Substitutions in a nanobody against Ctha_0036

The target is the bacterial UPF0235 protein Ctha_0036: MISCSEKNGAVDFSVRLQPRASKNEIVGEYDGALKIRIAAPPVENAANKACIEFLAKTFGIAKSQVEILSGDTSRNKLIRIYGIDKTTLLAKFYSKS

Starting nanobody (VHH), numbered sequentially along the chain: QVQLVESGGGLVQAGDSLRLSCAASGRTLSNGAMAWFRQAPGKEREFVAAIDWSDGDTYYADSVRGRFTISKDNAKNTVNLRMNSLKSEDTAIYYCAAGKALDVSGGRKLFIFFYWGQGTQVTVSS

In silico complex, binder last:
Amino acid sequence: MISCSEKNGAVDFSVRLQPRASKNEIVGEYDGALKIRIAAPPVENAANKACIEFLAKTFGIAKSQVEILSGDTSRNKLIRIYGIDKTTLLAKFYSKS
Amino acid sequence: QVQLVESGGGLVQAGDSLRLSCAASGRTLSNGAMAWFRQAPGKEREFVAAIDWSDGDTYYADSVRGRFTISKDNAKNTVNLRMNSLKSEDTAIYYCAAGKALDVSGGRKLFIFFYWGQGTQVTVSS
């Protein structure tokens, strides 16, 4: 289960990036964090930009609603999404039935 | 924005069946999913069932598999939960949720729910 916290009309959660992937995709959960493969060069700004864009597209929100709070130079990032609350973001992983 | 309205809750006896409906209005979500959750007094809200709106695939908690059936009506933007063989432990407030279904590695799905209804009470007396 993804660990998250609610603050000031936003939800914070952790992401673990795998850069240099062939495509952007959600891989699963790692230690309470959302594990994501990012198809970006191994340059800090490119990976961060790609992460924000992918999360915005994934959640169906504007890029301006997605902020990296910490971990700009790290694979482990703390992400804030504005305009939703904790009960809105309940993530579950299921095998296809 | 999506608004969700549940209906169909009530008081029934163990072994009875009940059908819940959830009507969604407002903006349609691409790659959408809808789900039912429930919360019994003093317990955390728990997953019951979900349906991926695009492919119609269904997912169930182990405690309800084989007894409950989730289905959708595309024309009315509604999701239904048919609950058969109800037990006292099924007593809870049932919440409708709407969000997205995402494919992840290993043939799994990640569901993320953004919108919640106000809930409908289901009480099963023994």
């Amino acid at each position: 289960m993804i660990s998250c916290s609610e603050k000031n009309g936003a939800v914070d959660f952790s992401v673990r990036l795998q850069p240099r992937a062939s495509k952007n995709e959600i891989v699963g959960e790692y230690d309470g964090a959302l594990k994501i493969r990012i198809a970006a060069p191994p340059v800090e700004n490119a990976a961060n930009k790609a992460c924000i864009e992918f999360l915005a597209k994934t959640f169906g929100i504007a890029k301006s609603q997605v902020e990296i709070l910490s971990g700009d130079t790290s694979r482990n990032k703390l992400i804030r999404i504005y305009g939703i609350d904790k009960t809105t973001l309940l993530a579950k992983f299921y095998s296809k039935s | 924005q999506v608004q969700l309205v549940e209906s169909g809750g009530g008081l029934v006896q163990a072994g009875d069946s009940l059908r819940l409906s959830c009507a969604a209005s407002g903006r349609t979500l691409s790659n959408g999913a809808m789900a039912w959750f429930r919360q019994a007094p003093g317990k955390e809200r728990e997953f019951v069932a979900a349906i991926d709106w695009s492919d119609g695939d269904t997912y169930y908690a182990d405690s309800v598999r084989g007894r409950f059936t989730i289905s959708k009506d595309n024309a009315k933007n509604t999701v239904n939960l048919r609950m058969n063989s109800l037990k006292s432990e099924d007593t809870a407030i049932y919440y409708c949720a709407a969000g997205k279904a995402l494919d992840v590695s290993g043939g799994r799905k990640l569901f993320i729910f953004f919108y919640w209804g106000q809930g409908t009470q289901v009480t099963v007396s023994s």

All structures and binding effects described here are computed predictions, not measurements.

Mutant 1. Asp103Pro/Leu110Met, both in CDR3, far outperformed the starting nanobody in silico. The start had no reliable binding mode, whereas now Met110 lay against target Leu34, Ala91 and Phe93, and Pro103 just grazed target Ile26. Flexible methionine may fit this hydrophobic patch, and proline removes a charge and may stiffen the loop, but their contributions could not be separated. This mutant became the current lead.

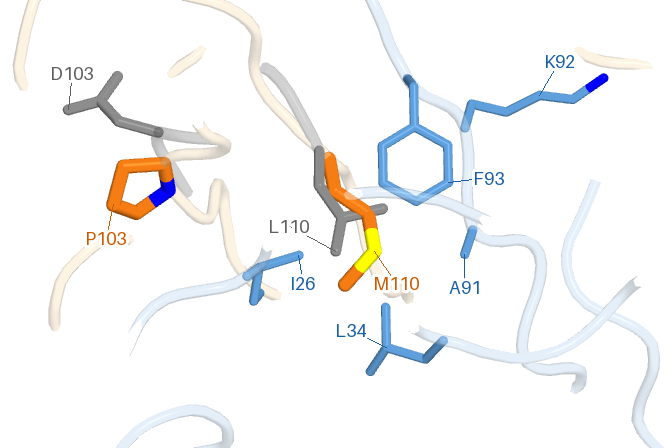
Asp103Pro/Leu110Met near target Ile26, Leu34, Ala91 and Phe93, with old side chains gray, new ones orange and target residues blue. Dashes in these pictures mark polar contacts in a single prediction; a bond that most other predictions lack is treated as absent in the text.

Mutant 2. Pro103Leu/Met110Leu came out far behind the current lead in the prediction. With proline's light touch on target Ile26 and methionine's hydrophobic contacts both removed, no dependable pose remained. Leucine is also nonpolar, so shape or loop conformation probably mattered at one or both positions.

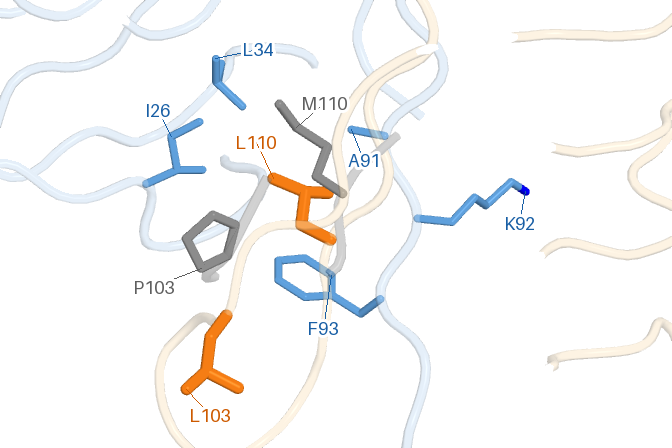
Pro103Leu/Met110Leu with target Ile26, Leu34, Ala91 and Phe93.

Mutant 3. The predicted effect of Tyr59Leu, in CDR2, was strongly negative. The binder's Tyr59 had rested against target Tyr94, and with leucine the nanobody could not be placed confidently. A broad aromatic ring may meet that tyrosine better than a branched aliphatic chain does.

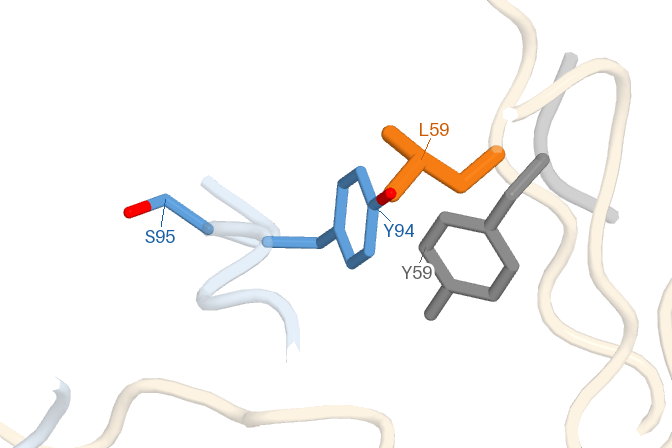
Tyr59Leu beside target Tyr94 and Ser95.

Mutant 4. Val104Trp, in CDR3, was predicted to impair binding severely. Valine had nestled among target Ile26, Val27 and Phe93, and the mutant had no convincing pose. The much larger indole probably could not fit where this compact side chain had sat.

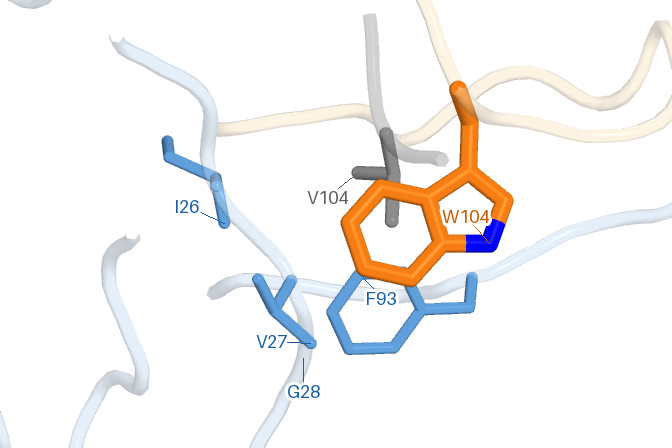
Val104Trp with target Ile26, Val27, Gly28 and Phe93.

Mutant 5. Lys100Arg, in CDR3, came out about level with the current lead in the prediction. Lysine had leaned on Phe59 in the target's helix; arginine kept that contact, reached target Gly60 and hydrogen-bonded to the backbone of target Thr58. Elsewhere, binder Tyr59 gained target Ser95 while Met110 lost target Phe93, so gains and losses may have cancelled. Lysine was kept.

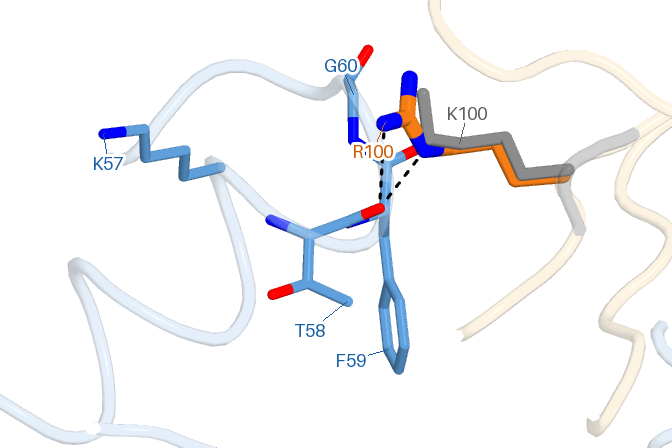
Lys100Arg beside target Lys57, Thr58, Phe59 and Gly60.

Mutant 6. Ser105Tyr, in CDR3, made little predicted difference and was not adopted. Both residues formed a main-chain hydrogen bond with Ile26 on a target strand. Tyrosine traded serine's hydrogen bond to the backbone of target Val27 for packing against that residue, apparently an even exchange, and binder Phe114 picked up target Thr88.

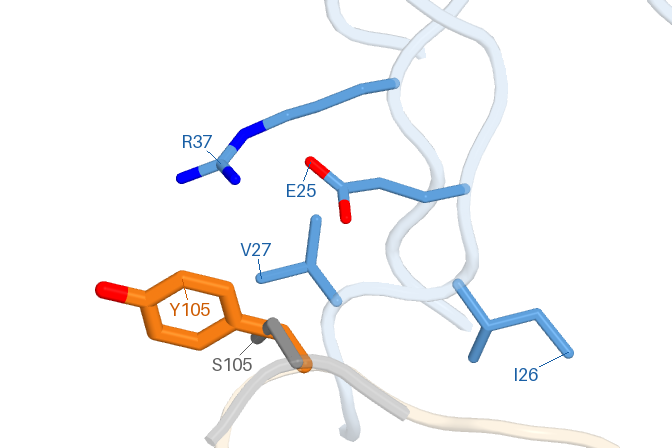
Ser105Tyr with target Glu25, Ile26, Val27 and Arg37.

Mutant 7. Ser105Tyr/Ile112Leu, both in CDR3, outperformed the current lead in silico and replaced it. Tyr105 kept the backbone bond to target Ile26 and lay against Val27 and Arg37. Leu112 retained target Phe59 but touched Thr88 instead of Leu89. CDR2 engaged the target's tail more fully: binder Asp57 contacted Lys96, Tyr59 contacted Ser95, and Thr58 made a backbone bond with Ser97. Meanwhile, binder Lys100 and Leu102 lost target Phe59, and Met110 lost Ala91. Since Ser105Tyr alone had been neutral, leucine's different branching probably helped, by itself or together with the tyrosine.

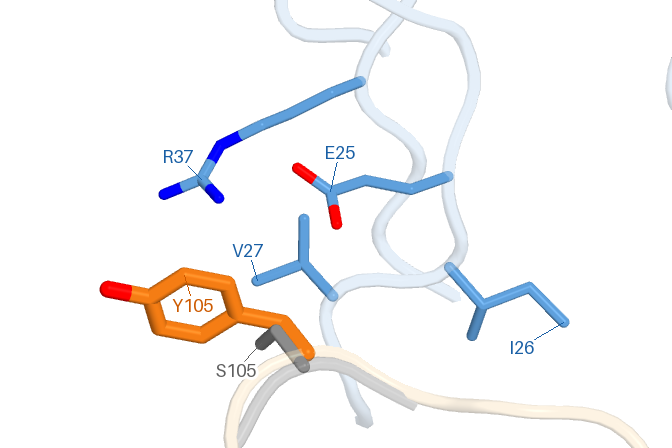
Ser105Tyr in the double mutant, with target Glu25, Ile26, Val27 and Arg37.

Mutant 8. Val104Arg/Phe114Pro, both in CDR3, underperformed badly in silico. Valine had contacted target Ile26, Val27 and Phe93, and phenylalanine had covered target Ile84 and Thr88; the mutant had no credible pose. A long, charged side chain in a nonpolar site could explain this, as could the loss of the aromatic ring.

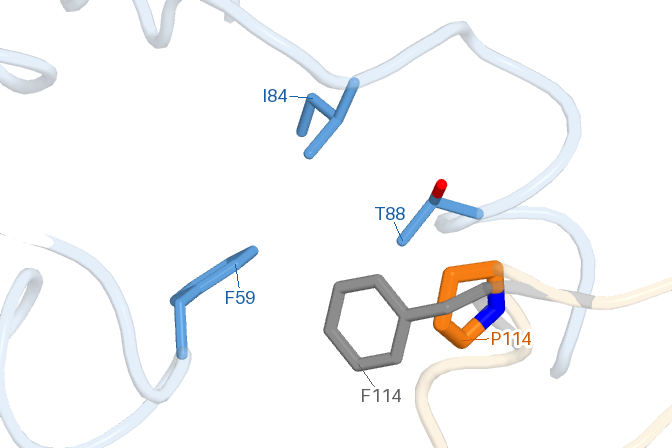
Phe114Pro, laid onto the earlier design's pose, near target Phe59, Ile84 and Thr88.

Mutant 9. Val104Pro/Leu112Ile had a large negative predicted effect. Valine's hydrophobic contacts and leucine's packing on target Phe59 and Thr88 gave way to an uncertain pose. Earlier leads had docked with Ile112, which makes Pro104 the likelier cause, perhaps through distortion of the backbone, although it was not tested alone.

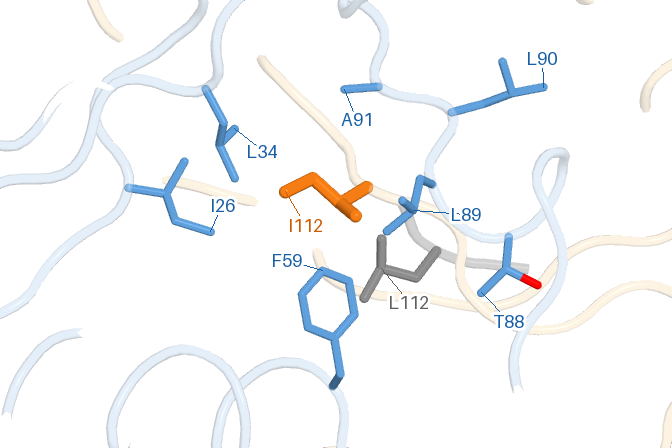
Leu112Ile with target Ile26, Leu34, Phe59 and Thr88 to Ala91.

Mutant 10. Tyr59Pro/Phe111Trp, in CDR2 and CDR3, fell far behind in the prediction. Pro59 kept target Tyr94 but lost Ser95 and Lys96. Trp111 also kept Tyr94 and exchanged Ala91 for packing and a backbone bond with Lys92. Binder Asp55 took over Asp57's salt bridge to target Lys96, and hydrogen bonds from binder Thr58 to Ser97 and from Lys100 to target Thr58 disappeared. A loosened hold on the target's tail may have outweighed the new contacts.

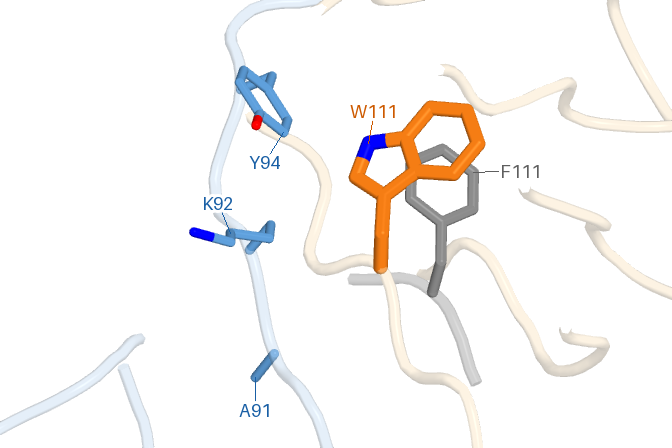
Phe111Trp with target Ala91, Lys92 and Tyr94.

Mutant 11. Thr58Leu/Phe111Leu, in CDR2 and CDR3, was predicted to impair binding greatly. The binder's residue 58 lost its backbone bond to target Ser97 and made no lasting contact, while binder Asp57 lost its salt bridge to Lys96. Leu111 still touched target Tyr94 and gained a backbone bond to Lys92, but left Ala91. Again, added CDR3 contacts did not appear to offset a weaker CDR2 attachment, though either substitution could be responsible.

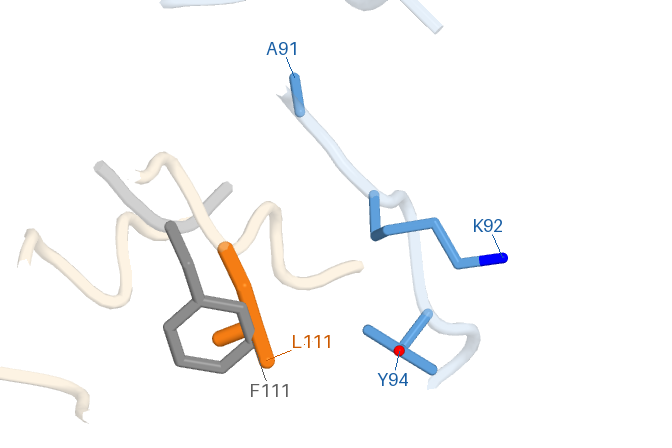
Phe111Leu with target Ala91, Lys92 and Tyr94.

Mutant 12. The predicted effect of Lys109Arg, in CDR3, was neutral, and lysine stayed. Both residues bonded to target Tyr94 backbone to backbone, which plausibly explains why a similar side chain was tolerated. Binder Lys100 lost its hydrogen bond to target Thr58 without evident cost.

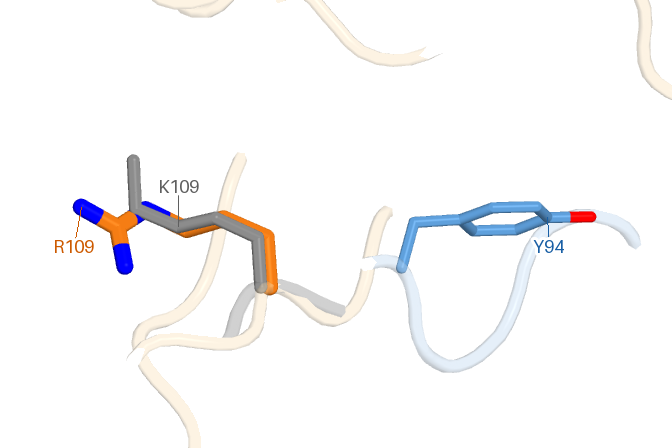
Lys109Arg beside target Tyr94.

Mutant 13. Arg108Tyr/Phe111Asn, both in CDR3, came out far behind in the prediction, with no settled pose. Arginine had linked two parts of the target, hydrogen-bonding to the Val27 backbone while lying along Tyr94 and Ser95. Phenylalanine had packed against target Ala91 and Tyr94. Tyrosine may be unable to make the same link, and small, polar asparagine offers little hydrophobic surface.

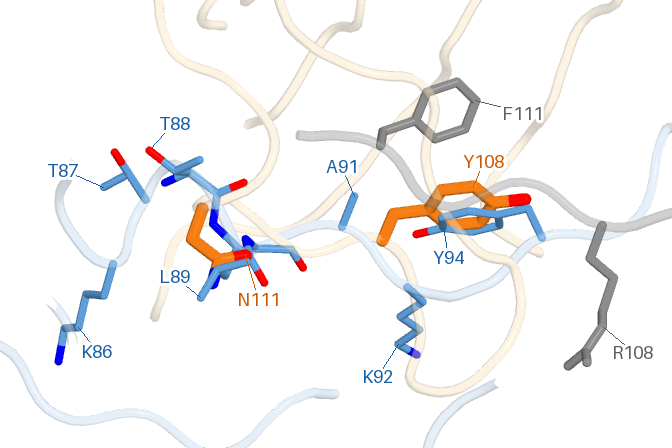
Arg108Tyr/Phe111Asn, laid onto the earlier design's pose, with target Lys86 to Lys92 and Tyr94.

Mutant 14. Tyr59Arg/Phe111Tyr, in CDR2 and CDR3, underperformed by a wide margin in silico. Both original rings had contacted target Tyr94, and the mutant could not be docked with confidence. Arginine would bring positive charge near target Lys96, and the added hydroxyl at 111 might lack a partner; either could have contributed.

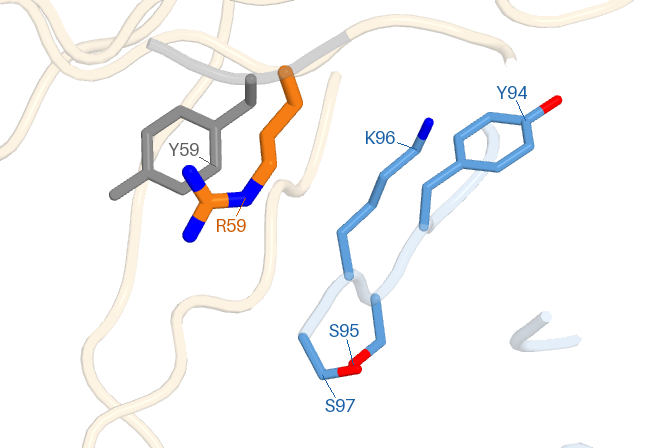
Tyr59Arg beside target Tyr94, Ser95, Lys96 and Ser97.

Mutant 15. For Leu112Phe, the predicted effect was sharply negative. The ring kept target Phe59 but reached Leu34 instead of Thr88, and the pose shifted. Binder Lys100 and Phe114 gained target Phe59, but binder Thr58 lost its bond to Ser97, Arg108 lost Ser95 and Phe111 lost Ala91. The extra bulk seems to have pushed the nanobody out of register.

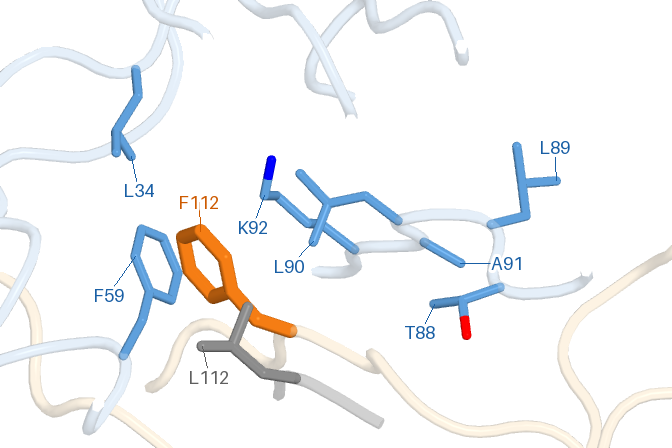
Leu112Phe with target Leu34, Phe59 and Thr88 to Lys92.

Mutant 16. Leu102Trp/Phe114Met, both in CDR3, was predicted to impair binding heavily. Leucine had sat between target Ile26 and Thr58, and phenylalanine against Ile84 and Thr88, but no reliable pose survived. Crowding at 102, loss of the flat ring at 114, or both may account for this.

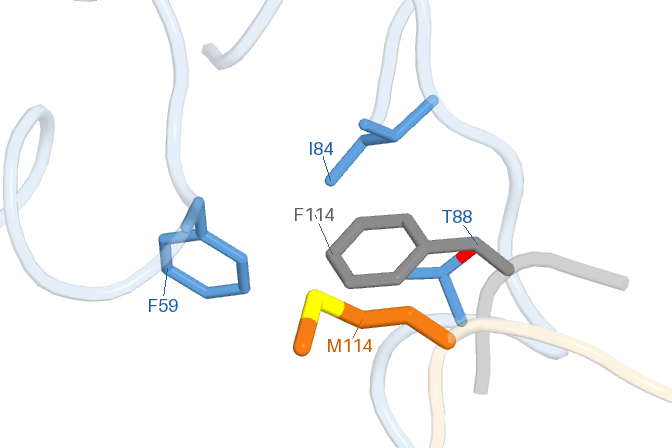
Phe114Met near target Phe59, Ile84 and Thr88.

Mutant 17. Phe114Trp was predicted to improve binding and became the current lead. Tryptophan kept target Thr88 and contacted Phe59 in place of Ile84, suggesting that the larger ring bridged the target's loop and helix. Binder Leu102 regained target Phe59, Met110 reached Leu89, and Phe111 formed a backbone bond with Leu90. These gains apparently outweighed lost contacts with target Arg37, Leu34 and Ala91.

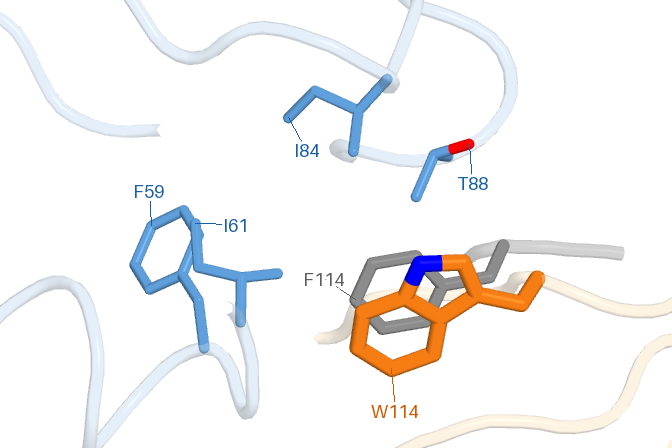
Phe114Trp with target Phe59, Ile61, Ile84 and Thr88.

Mutant 17 was the best design overall, carrying Asp103Pro/Ser105Tyr/Leu110Met/Ile112Leu/Phe114Trp. It came out far ahead of the start in the prediction, although confidence in its modelled interface was only moderate.

Final sequence: QVQLVESGGGLVQAGDSLRLSCAASGRTLSNGAMAWFRQAPGKEREFVAAIDWSDGDTYYADSVRGRFTISKDNAKNTVNLRMNSLKSEDTAIYYCAAGKALPVYGGRKMFLFWYWGQGTQVTVSS

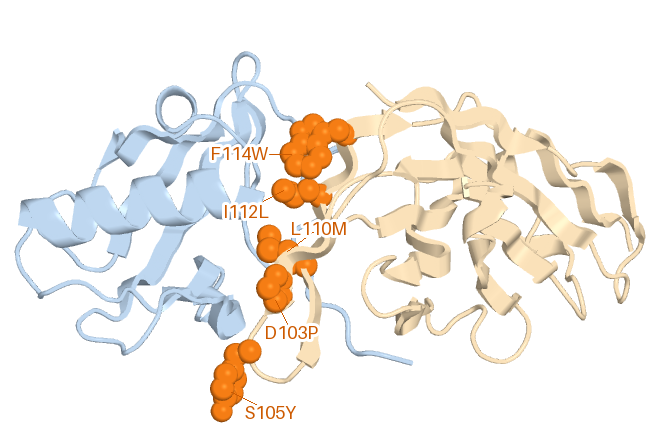
The final complex, with the target pale blue, the binder pale orange and side chains that differ from the start as orange spheres.

For this target, the predictions favored a CDR3 that covers the hydrophobic surface of Ile26, Phe59, Leu89 and Phe93 with carefully sized side chains. On the binder, that meant compact valine at 104, leucine at 102 and 112, and tryptophan at 114, the clearest single gain. Pro103 and Met110 were favored as a pair. Backbone hydrogen bonds from binder residues 105, 109, 111 and 113 to target Ile26, Tyr94, Leu90 and Thr88 held the modelled loop in place, and binder Arg108 linked target Val27 and Tyr94.

At the target's tail, the predictions favored aromatic binder residues, Tyr59 and Phe111, against Tyr94, with acidic Asp57 facing Lys96 and binder Thr58 bonded to Ser97. Framework Phe37, Phe47, Arg45 and Trp116 added packing on target Leu90, Tyr94 and Thr87, but were never varied.

Lysine and arginine were about interchangeable at binder positions 100 and 109. The predictions argued against bulky rings at 104 or 112 and against replacing binder Tyr59. With less certainty, since the evidence came from double mutants, they also disfavored charge or proline at 104, tryptophan at 102, non-aromatic residues at 111 or 114, and changes that loosen CDR2 from the target's tail.